The starting design is a 64-residue minibinder that lies across the β-strands of its target, a DUF3224 domain-containing protein from Pseudoclavibacter. All structures and outcomes here are predicted, and none comes from measurement.

Target sequence: MRAESSFTIEAWDANGRAVGIETAAPLGGAFIVRAISGGDIEGRSEVLFAGAFNEKHGSGTYVAIDAFEGSIAGRTGTLAFWHANTVARGRPAAGGGVLHVVPDSGTGELTGASGTGEIIARGDDHTLVLQIEFDGADDVEIDGEVFAGEVEAGSSKSEA

Starting design: ELDLDKLTPEEIASIVKDLAEENGYNFSPKEPLKLKKKNPKMSNKDFMFMVRGYYTMYGFEPLR

A model of the two together, with the target as the first chain:
């Protein structure tokens, strides 16, 4: 399913430990907070961000991992997703950016989430898009019952 | 190379905005400038890092 919402950045705090190895694209980091609302995704994320940017040529790469808390399409829980993009001499690198849900990172109603996504800019608005699926059972679910080890719920079998 | 400590935040942001426009992209440094005003203790080096992060994350809206 497709879910999308706008977000703003509420905080950008530079990470303090200096990287001792200096390349032509010095490595740095930041802690970021996003507020996400106005659509199918409601909540906030805390982000560990790393970037390496060459000032002279206008090239660089970022990589980030978000820890999200909130709801996606009415499902409440937590989820992690990672994303990256590269600019090469002012232009996006071939293939564009990537965003992926971290496998098995979902909790609550987000358990079993997997998928991809993207971040889109439209003027001053930033949009998070998730293309997400929820595998509520393993690959052996048939008839809508759970059988590979989970369970049945409880009423008459193992509990009293 | 440029001495960032001799530039204003607006001049620093314009370096990245000009790069974007030269490559056909409409990049707005409005949000990073707002964050800089809320945190005036942020160094110009850290501000440039943030602006370049913004461009790499959000900067590829075509001018047309």
């Amino acid at each position: 399913m497709r879910a999308e919402s706008s977000f703003t950045i509420e905080a950008w705090d530079a990470n303090g430990r200096a990287v001792g190895i200096e390349t032509a694209a010095p490595l740095g980091g930041a802690f970021i907070v996003r507020a996400i609302s106005g659509g199918d995704i409601e909540g906030r994320s805390e982000v560990l961000f790393a970037g390496a940017f060459n000032e002279k040529h206008g090239s660089g790469t970022y990589v980030a991992i978000d820890a999200f808390e909130g709801s996606i399409a009415g499902r409440t829980g937590t989820l992690a997703f990672w994303h990256a993009n590269t600019v090469a001499r002012g232009r996006p690198a071939a293939g564009g950016g990537v965003l992926h849900v971290v496998p098995d990172s979902g909790t609550g109603e987000l358990t079993g989430a997997s998928g991809t996504g993207e971040i889109i800019a439209r003027g001053d608005d930033h949009t998070l898009v998730l293309q997400i699926e929820f595998d509520g059972a393993d690959d052996v679910e048939i008839d809508g019952e759970v059988f590979a080890g989970e369970v049945e719920a409880g009423s008459s079998k193992s509990e009293a | 190379e440029l001495d960032l400590d001799k530039l204003t935040p607006e001049e620093i942001a314009s370096i990245v905005k000009d790069l974007a426009e030269e490559n056909g992209y409409n990049f707005s440094p409005k949000e990073p400038l707002k964050l800089k005003k809320k945190n005036p203790k942020m160094s110009n080096k850290d501000f440039m890092f943030m602006v370049r992060g913004y461009y790499t994350m959000y900067g590829f809206e075509p001018l047309r």

The binder's third helix forms the middle of the interface, setting Phe49, Met50, Tyr54 and Met57 around the target's Trp12. The loop after it brings binder Tyr58 to target Phe7 and His126, and binder Phe60 to target Val87 and Pro92. The first helix leans on the target loop carrying Gly90 and Arg91, while the second reaches target Ile9 and Asp124. Each candidate is made from the running best and compared with it.

The first candidate carries F49V, under which interaction with the target is predicted to be disfavoured. The binder's Phe49 spreads over a patch formed by the target's Trp12, Gly28, Gly29, Phe49, Gly51 and Phe53, of which valine reaches only Phe53. Glycines leave room on a strand's surface, and a short, branched side chain probably cannot fill it as a ring does. The starting design stays.

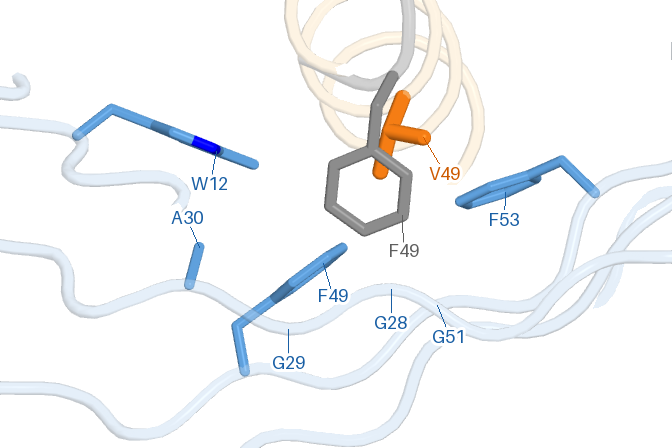
F49V is shown with the old side chain in gray, the new one in orange and target residues, including Trp12, Phe49 and Phe53, in blue. Only one of the repeated predictions is pictured each time, with dashes for its possible hydrogen bonds; the text goes by what most predictions agree on, which may be fewer bonds.

With D46Y and R52F, both in the third helix, the binder is predicted to hold the target more firmly. Binder Asp46 rests only against target Ala14, whereas tyrosine also lies against target Trp12 and hydrogen-bonds to it and to the Gly29 backbone. Binder Phe52 keeps arginine's contacts with target Phe53 and Glu55 and adds Gly58 and Ser59. Both rings plausibly cover more surface, although neither can be credited separately. This candidate becomes the running best.

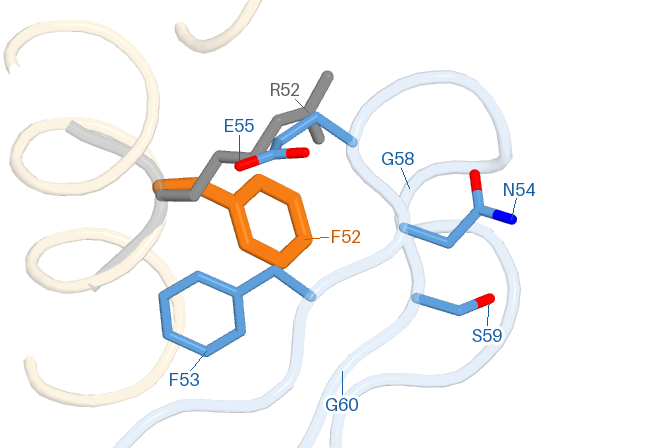
R52F is shown beside target Phe53, Glu55, Gly58 and Ser59.

The F60V and E61K replacements, in the binder's closing loop, compromise predicted affinity. Phenylalanine sits against target Val87 and Pro92, but valine only grazes that region. Lysine gives up glutamate's contacts with target Ala121 and Arg122 and its hydrogen bond to the Gly123 backbone. Lost bulk or a positive charge near an arginine could each be responsible, and neither replacement is kept.

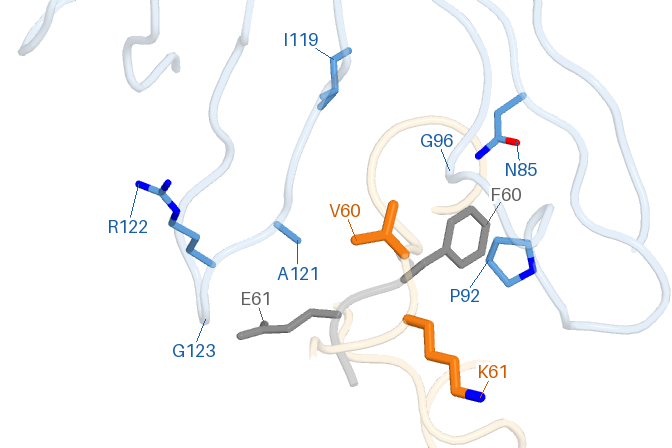
F60V and E61K are shown with target Pro92, Ile119, Arg122 and Gly123.

Under M50I with E61D, the modelled interaction is disfavoured. Isoleucine still meets target Trp12, and aspartate preserves glutamate's contacts from target Ala121 to Gly123. The only loss is between binder Phe49 and target Gly29, so the contacts do little to explain the result. The pair is set aside.

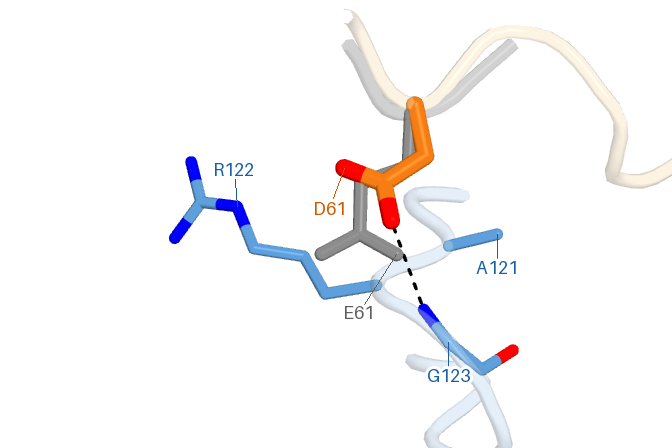
E61D is shown next to target Ala121, Arg122 and Gly123.

With E31Q and Y54N, the binder is expected to hold the target far less firmly. In the running best, Glu31 of the second helix hydrogen-bonds to target His126 and the Ile9 backbone, while binder Tyr54 lies against target Ile9 and Trp12. The candidate cannot be placed reliably, so its contacts are unknown. Removing a ring from hydrophobic neighbours is a plausible cause, but the pair does not isolate it.

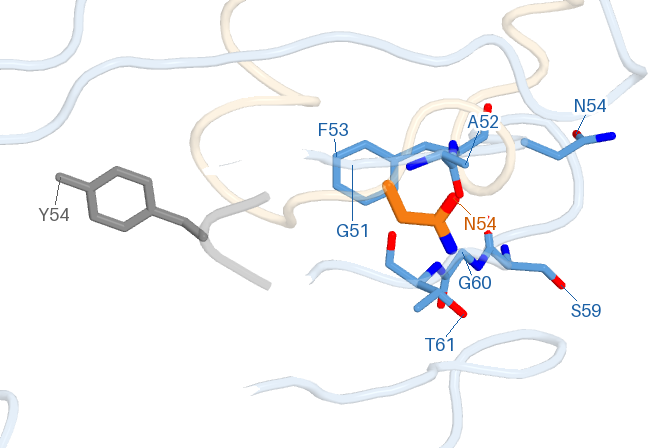
Y54N is laid onto the earlier design's pose, with target Gly51, Phe53 and Ser59 drawn.

The E31S and F60I replacements severely compromise predicted affinity, and no dependable binding arrangement emerges. Serine may be too short for glutamate's hydrogen bonds, and isoleucine lacks the flat face that phenylalanine offers target Val87 and Pro92. Either could contribute, and the running best is unchanged.

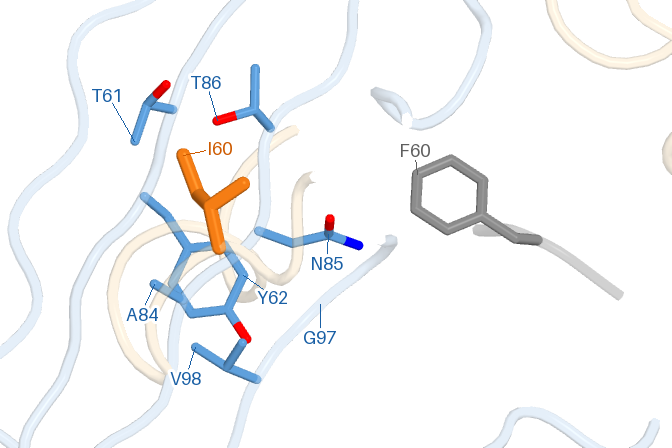
F60I is laid onto the earlier design's pose, with target Tyr62, Asn85 and Thr86 drawn.

Under E31T with M48F, interaction is predicted to be strongly disfavoured. Binder Met48, in the third helix, touches target Glu55 in the running best, and a rigid ring may fit there less easily than a flexible chain. Threonine also shortens the reach of binder position 31. The candidate's placement is too uncertain to separate these ideas, and it is dropped.

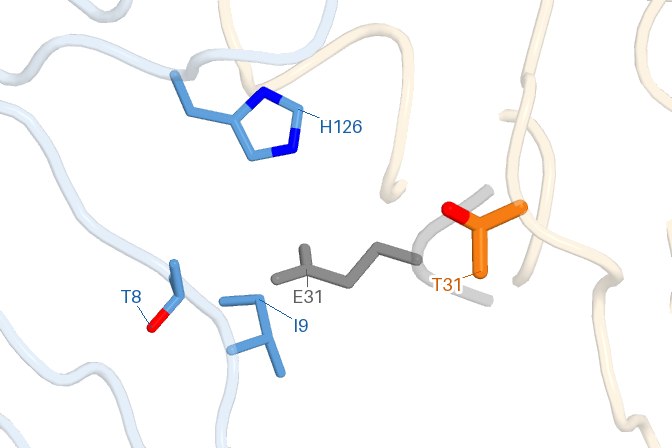
E31T is laid onto the earlier design's pose beside target Thr8, Ile9 and His126.

With E31D and F60Y, the modelled binder holds the target less firmly. Aspartate keeps glutamate's charge but is one carbon shorter, and it makes no lasting contact with the target. Tyrosine stays on target Pro92 while trading Val87 for Gly96, perhaps shifting to accommodate its hydroxyl. Neither replacement is carried forward.

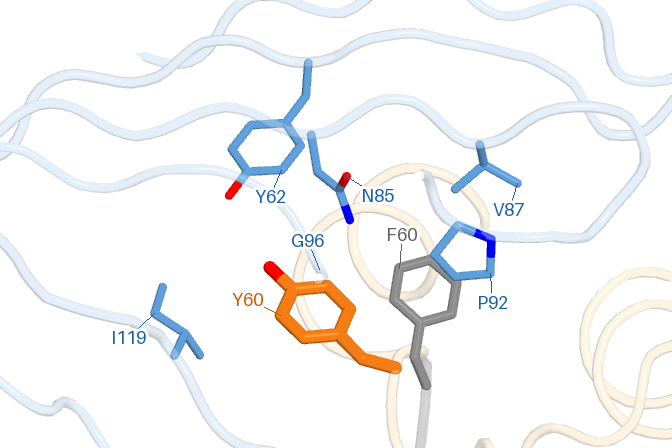
F60Y is shown among target Val87, Pro92 and Gly96.

The F49H replacement lowers computed affinity. Histidine retains target Gly28, Gly51 and Phe53 but loses the target's Gly29 and Phe49. Read alongside the valine result, this suggests that the patch prefers a broad, nonpolar ring to anything smaller or more polar. The binder keeps its phenylalanine.

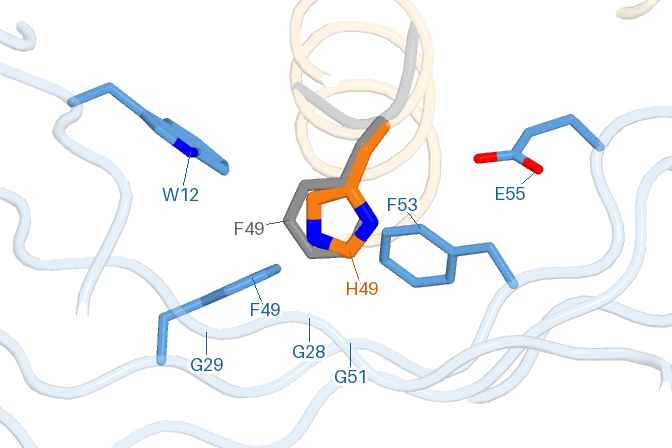
F49H is shown against target Gly28, Gly29, Phe49 and Phe53.

Under M57Q, the predicted interaction is essentially unaffected. Methionine, at the end of the binder's third helix, touches target Trp12, Phe49 and Tyr62, and glutamine keeps the latter two. Its similar length may let it occupy much the same space despite its polar tip. With no clear gain, methionine stays.

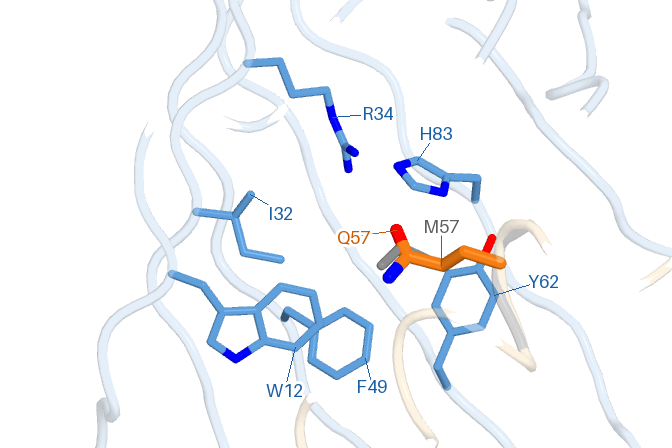
M57Q is shown with target Trp12, Arg34, Phe49 and Tyr62.

With N23D and F52L, the binder's predicted hold on the target is far weaker. In the first helix, aspartate turns asparagine's hydrogen bond with target Arg91 into a salt bridge. Leucine, however, loses phenylalanine's contacts with target Gly58 and Ser59, and binder Leu19 parts from target Gly90. A salt bridge need not repay the cost of taking charges out of water, and the lost packing may matter more, though the replacements are not tested apart. Both are discarded.

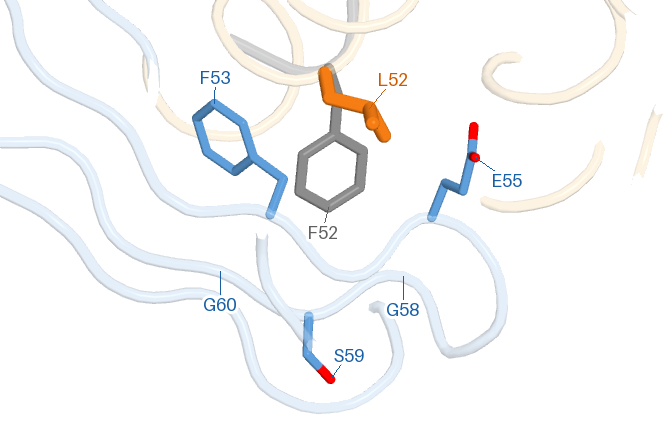
F52L is shown beside target Phe53, Glu55, Gly58 and Ser59.

The Y54E replacement sharply compromises predicted affinity and leaves the binder without a trustworthy position on the target. It puts a negative charge where a ring lay against target Ile9 and Trp12. As a lone replacement, it shows that binder position 54 is sensitive, and it fits the idea that losing the ring also hurt the Y54N candidate. Tyrosine remains.

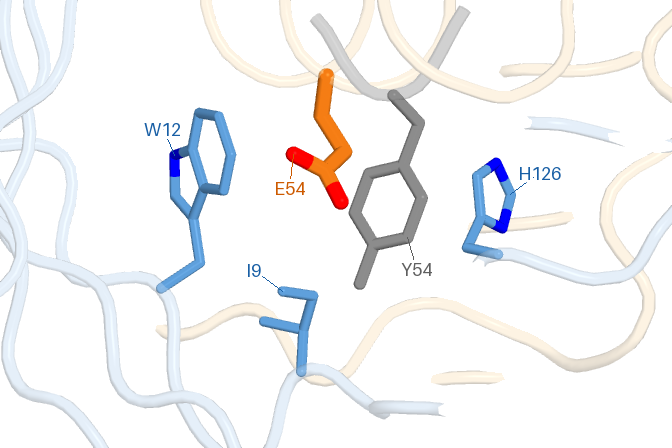
Y54E is shown with target Ile9, Trp12 and His126.

Under Y58M, just past the third helix, interaction is predicted to be favoured. Tyrosine contacts target Phe7, Ile119 and His126 and hydrogen-bonds to Arg34. Methionine instead settles among target Phe7, Ile9 and His126, with a backbone hydrogen bond to that histidine. Elsewhere, binder Leu35 gains target Ala11 and binder Lys38 bonds to the target's Glu10 backbone, while some contacts lapse, including the bond from binder Glu31 to target His126. A flexible side chain may let the binder seat itself better. Y58M joins D46Y and R52F in the running best.

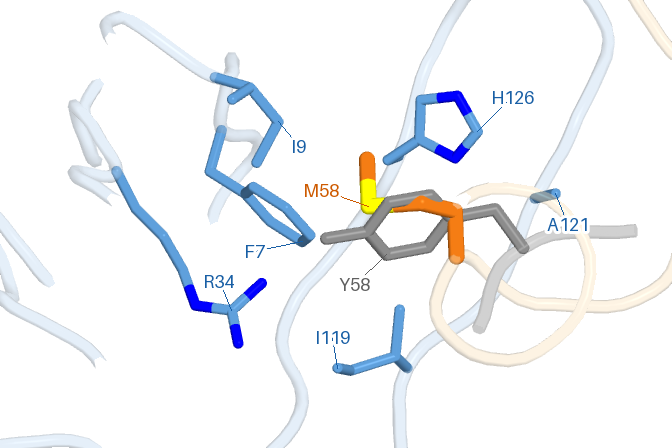
Y58M is shown among target Phe7, Ile9, Arg34 and His126.

With N39V, the binder is predicted to grip the target much less firmly. Binder Asn39 lies in a loop and only brushes target Asp13, and the candidate has no reliable placement, so contacts do not explain the loss. Asparagine can adopt backbone turns that valine resists, which makes a disturbed loop one possibility. The replacement is not kept.

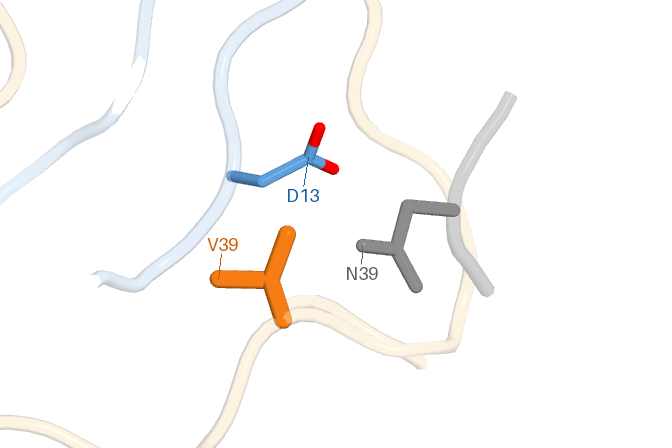
N39V is laid onto the earlier design's pose near target Asp13.

The E31T replacement, now made alone, leaves predicted affinity about the same. Glutamate lies along target Thr8 and Ile9 and bonds to the Ile9 backbone, while threonine scarcely reaches Ile9, so those contacts appear dispensable here. This casts suspicion on M48F in the earlier pairing, although that comparison preceded Y58M, when binder Glu31 still bonded to target His126. Glutamate is retained.

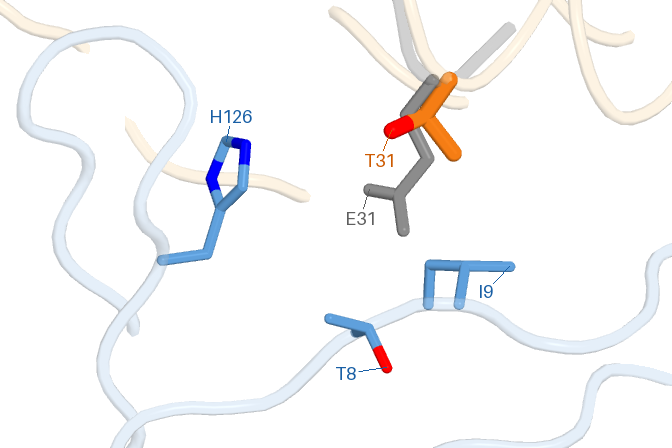
E31T is shown beside target Thr8, Ile9 and His126.

Under T56I with M57Q, both in the third helix, the computed interaction is disfavoured. Isoleucine extends threonine's contacts with target Tyr62 and Val87 to neighbours such as Phe53 and Asn85. Glutamine hydrogen-bonds to target Arg34 but loses Trp12, Ile32 and His83, all of which methionine now touches. The recently gained contacts of binder Leu35 and Lys38 also vanish. Isoleucine may crowd the interface, or methionine may matter more after Y58M, so the earlier neutral result for M57Q does not settle the cause.

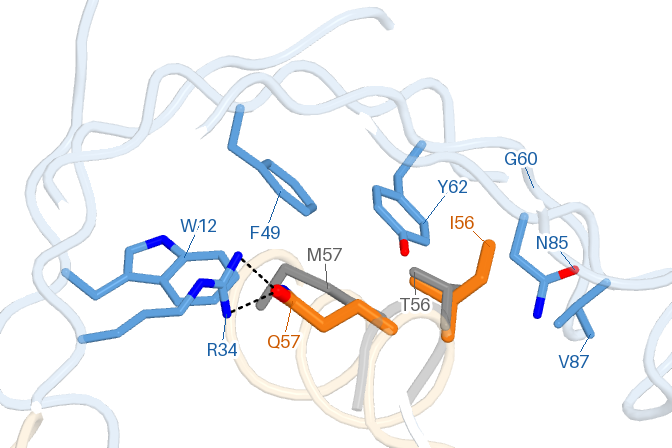
M57Q and T56I are shown with target Trp12, Arg34, Tyr62 and Val87.

The best design overall carries D46Y, R52F and Y58M. It is predicted to bind far better than the starting design, and its interface is modelled with confidence.

Final design: ELDLDKLTPEEIASIVKDLAEENGYNFSPKEPLKLKKKNPKMSNKYFMFMVFGYYTMMGFEPLR

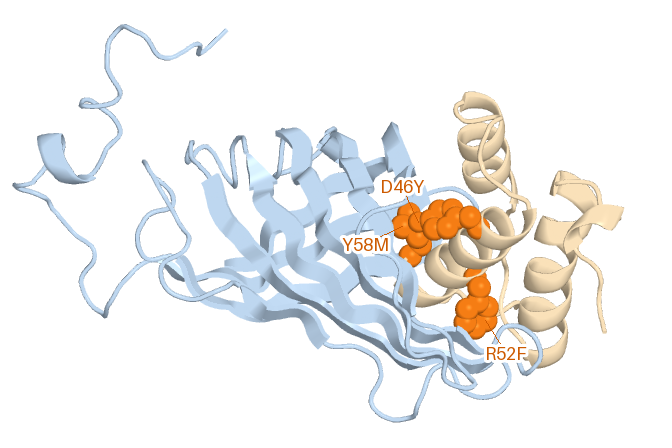
The whole final complex is shown with the target in pale blue, the binder in pale orange and the side chains that differ from the start as orange spheres.

For this target, the predictions favour a binder helix that lays aromatic side chains across the strands around target Trp12 and Phe53. On the binder, the most direct evidence supports phenylalanine at 49 and tyrosine at 54, with Tyr46 and Phe52 supported as a pair. Beyond the helix, flexible, hydrophobic methionine is preferred to tyrosine at 58. Binder Thr56, Phe60 and Glu61 are worth keeping, although they are only tested in paired replacements. Threonine at 31 and glutamine at 57 are each tolerated in one setting, without benefit.

The predictions argue against smaller or more polar side chains at binder positions 49 and 54, especially a negative charge at 54, and against valine at loop position 39, however little that residue touches the target. They favour preserving the broad aromatic fit, since an added salt bridge or extra contacts elsewhere do not by themselves ensure a better design.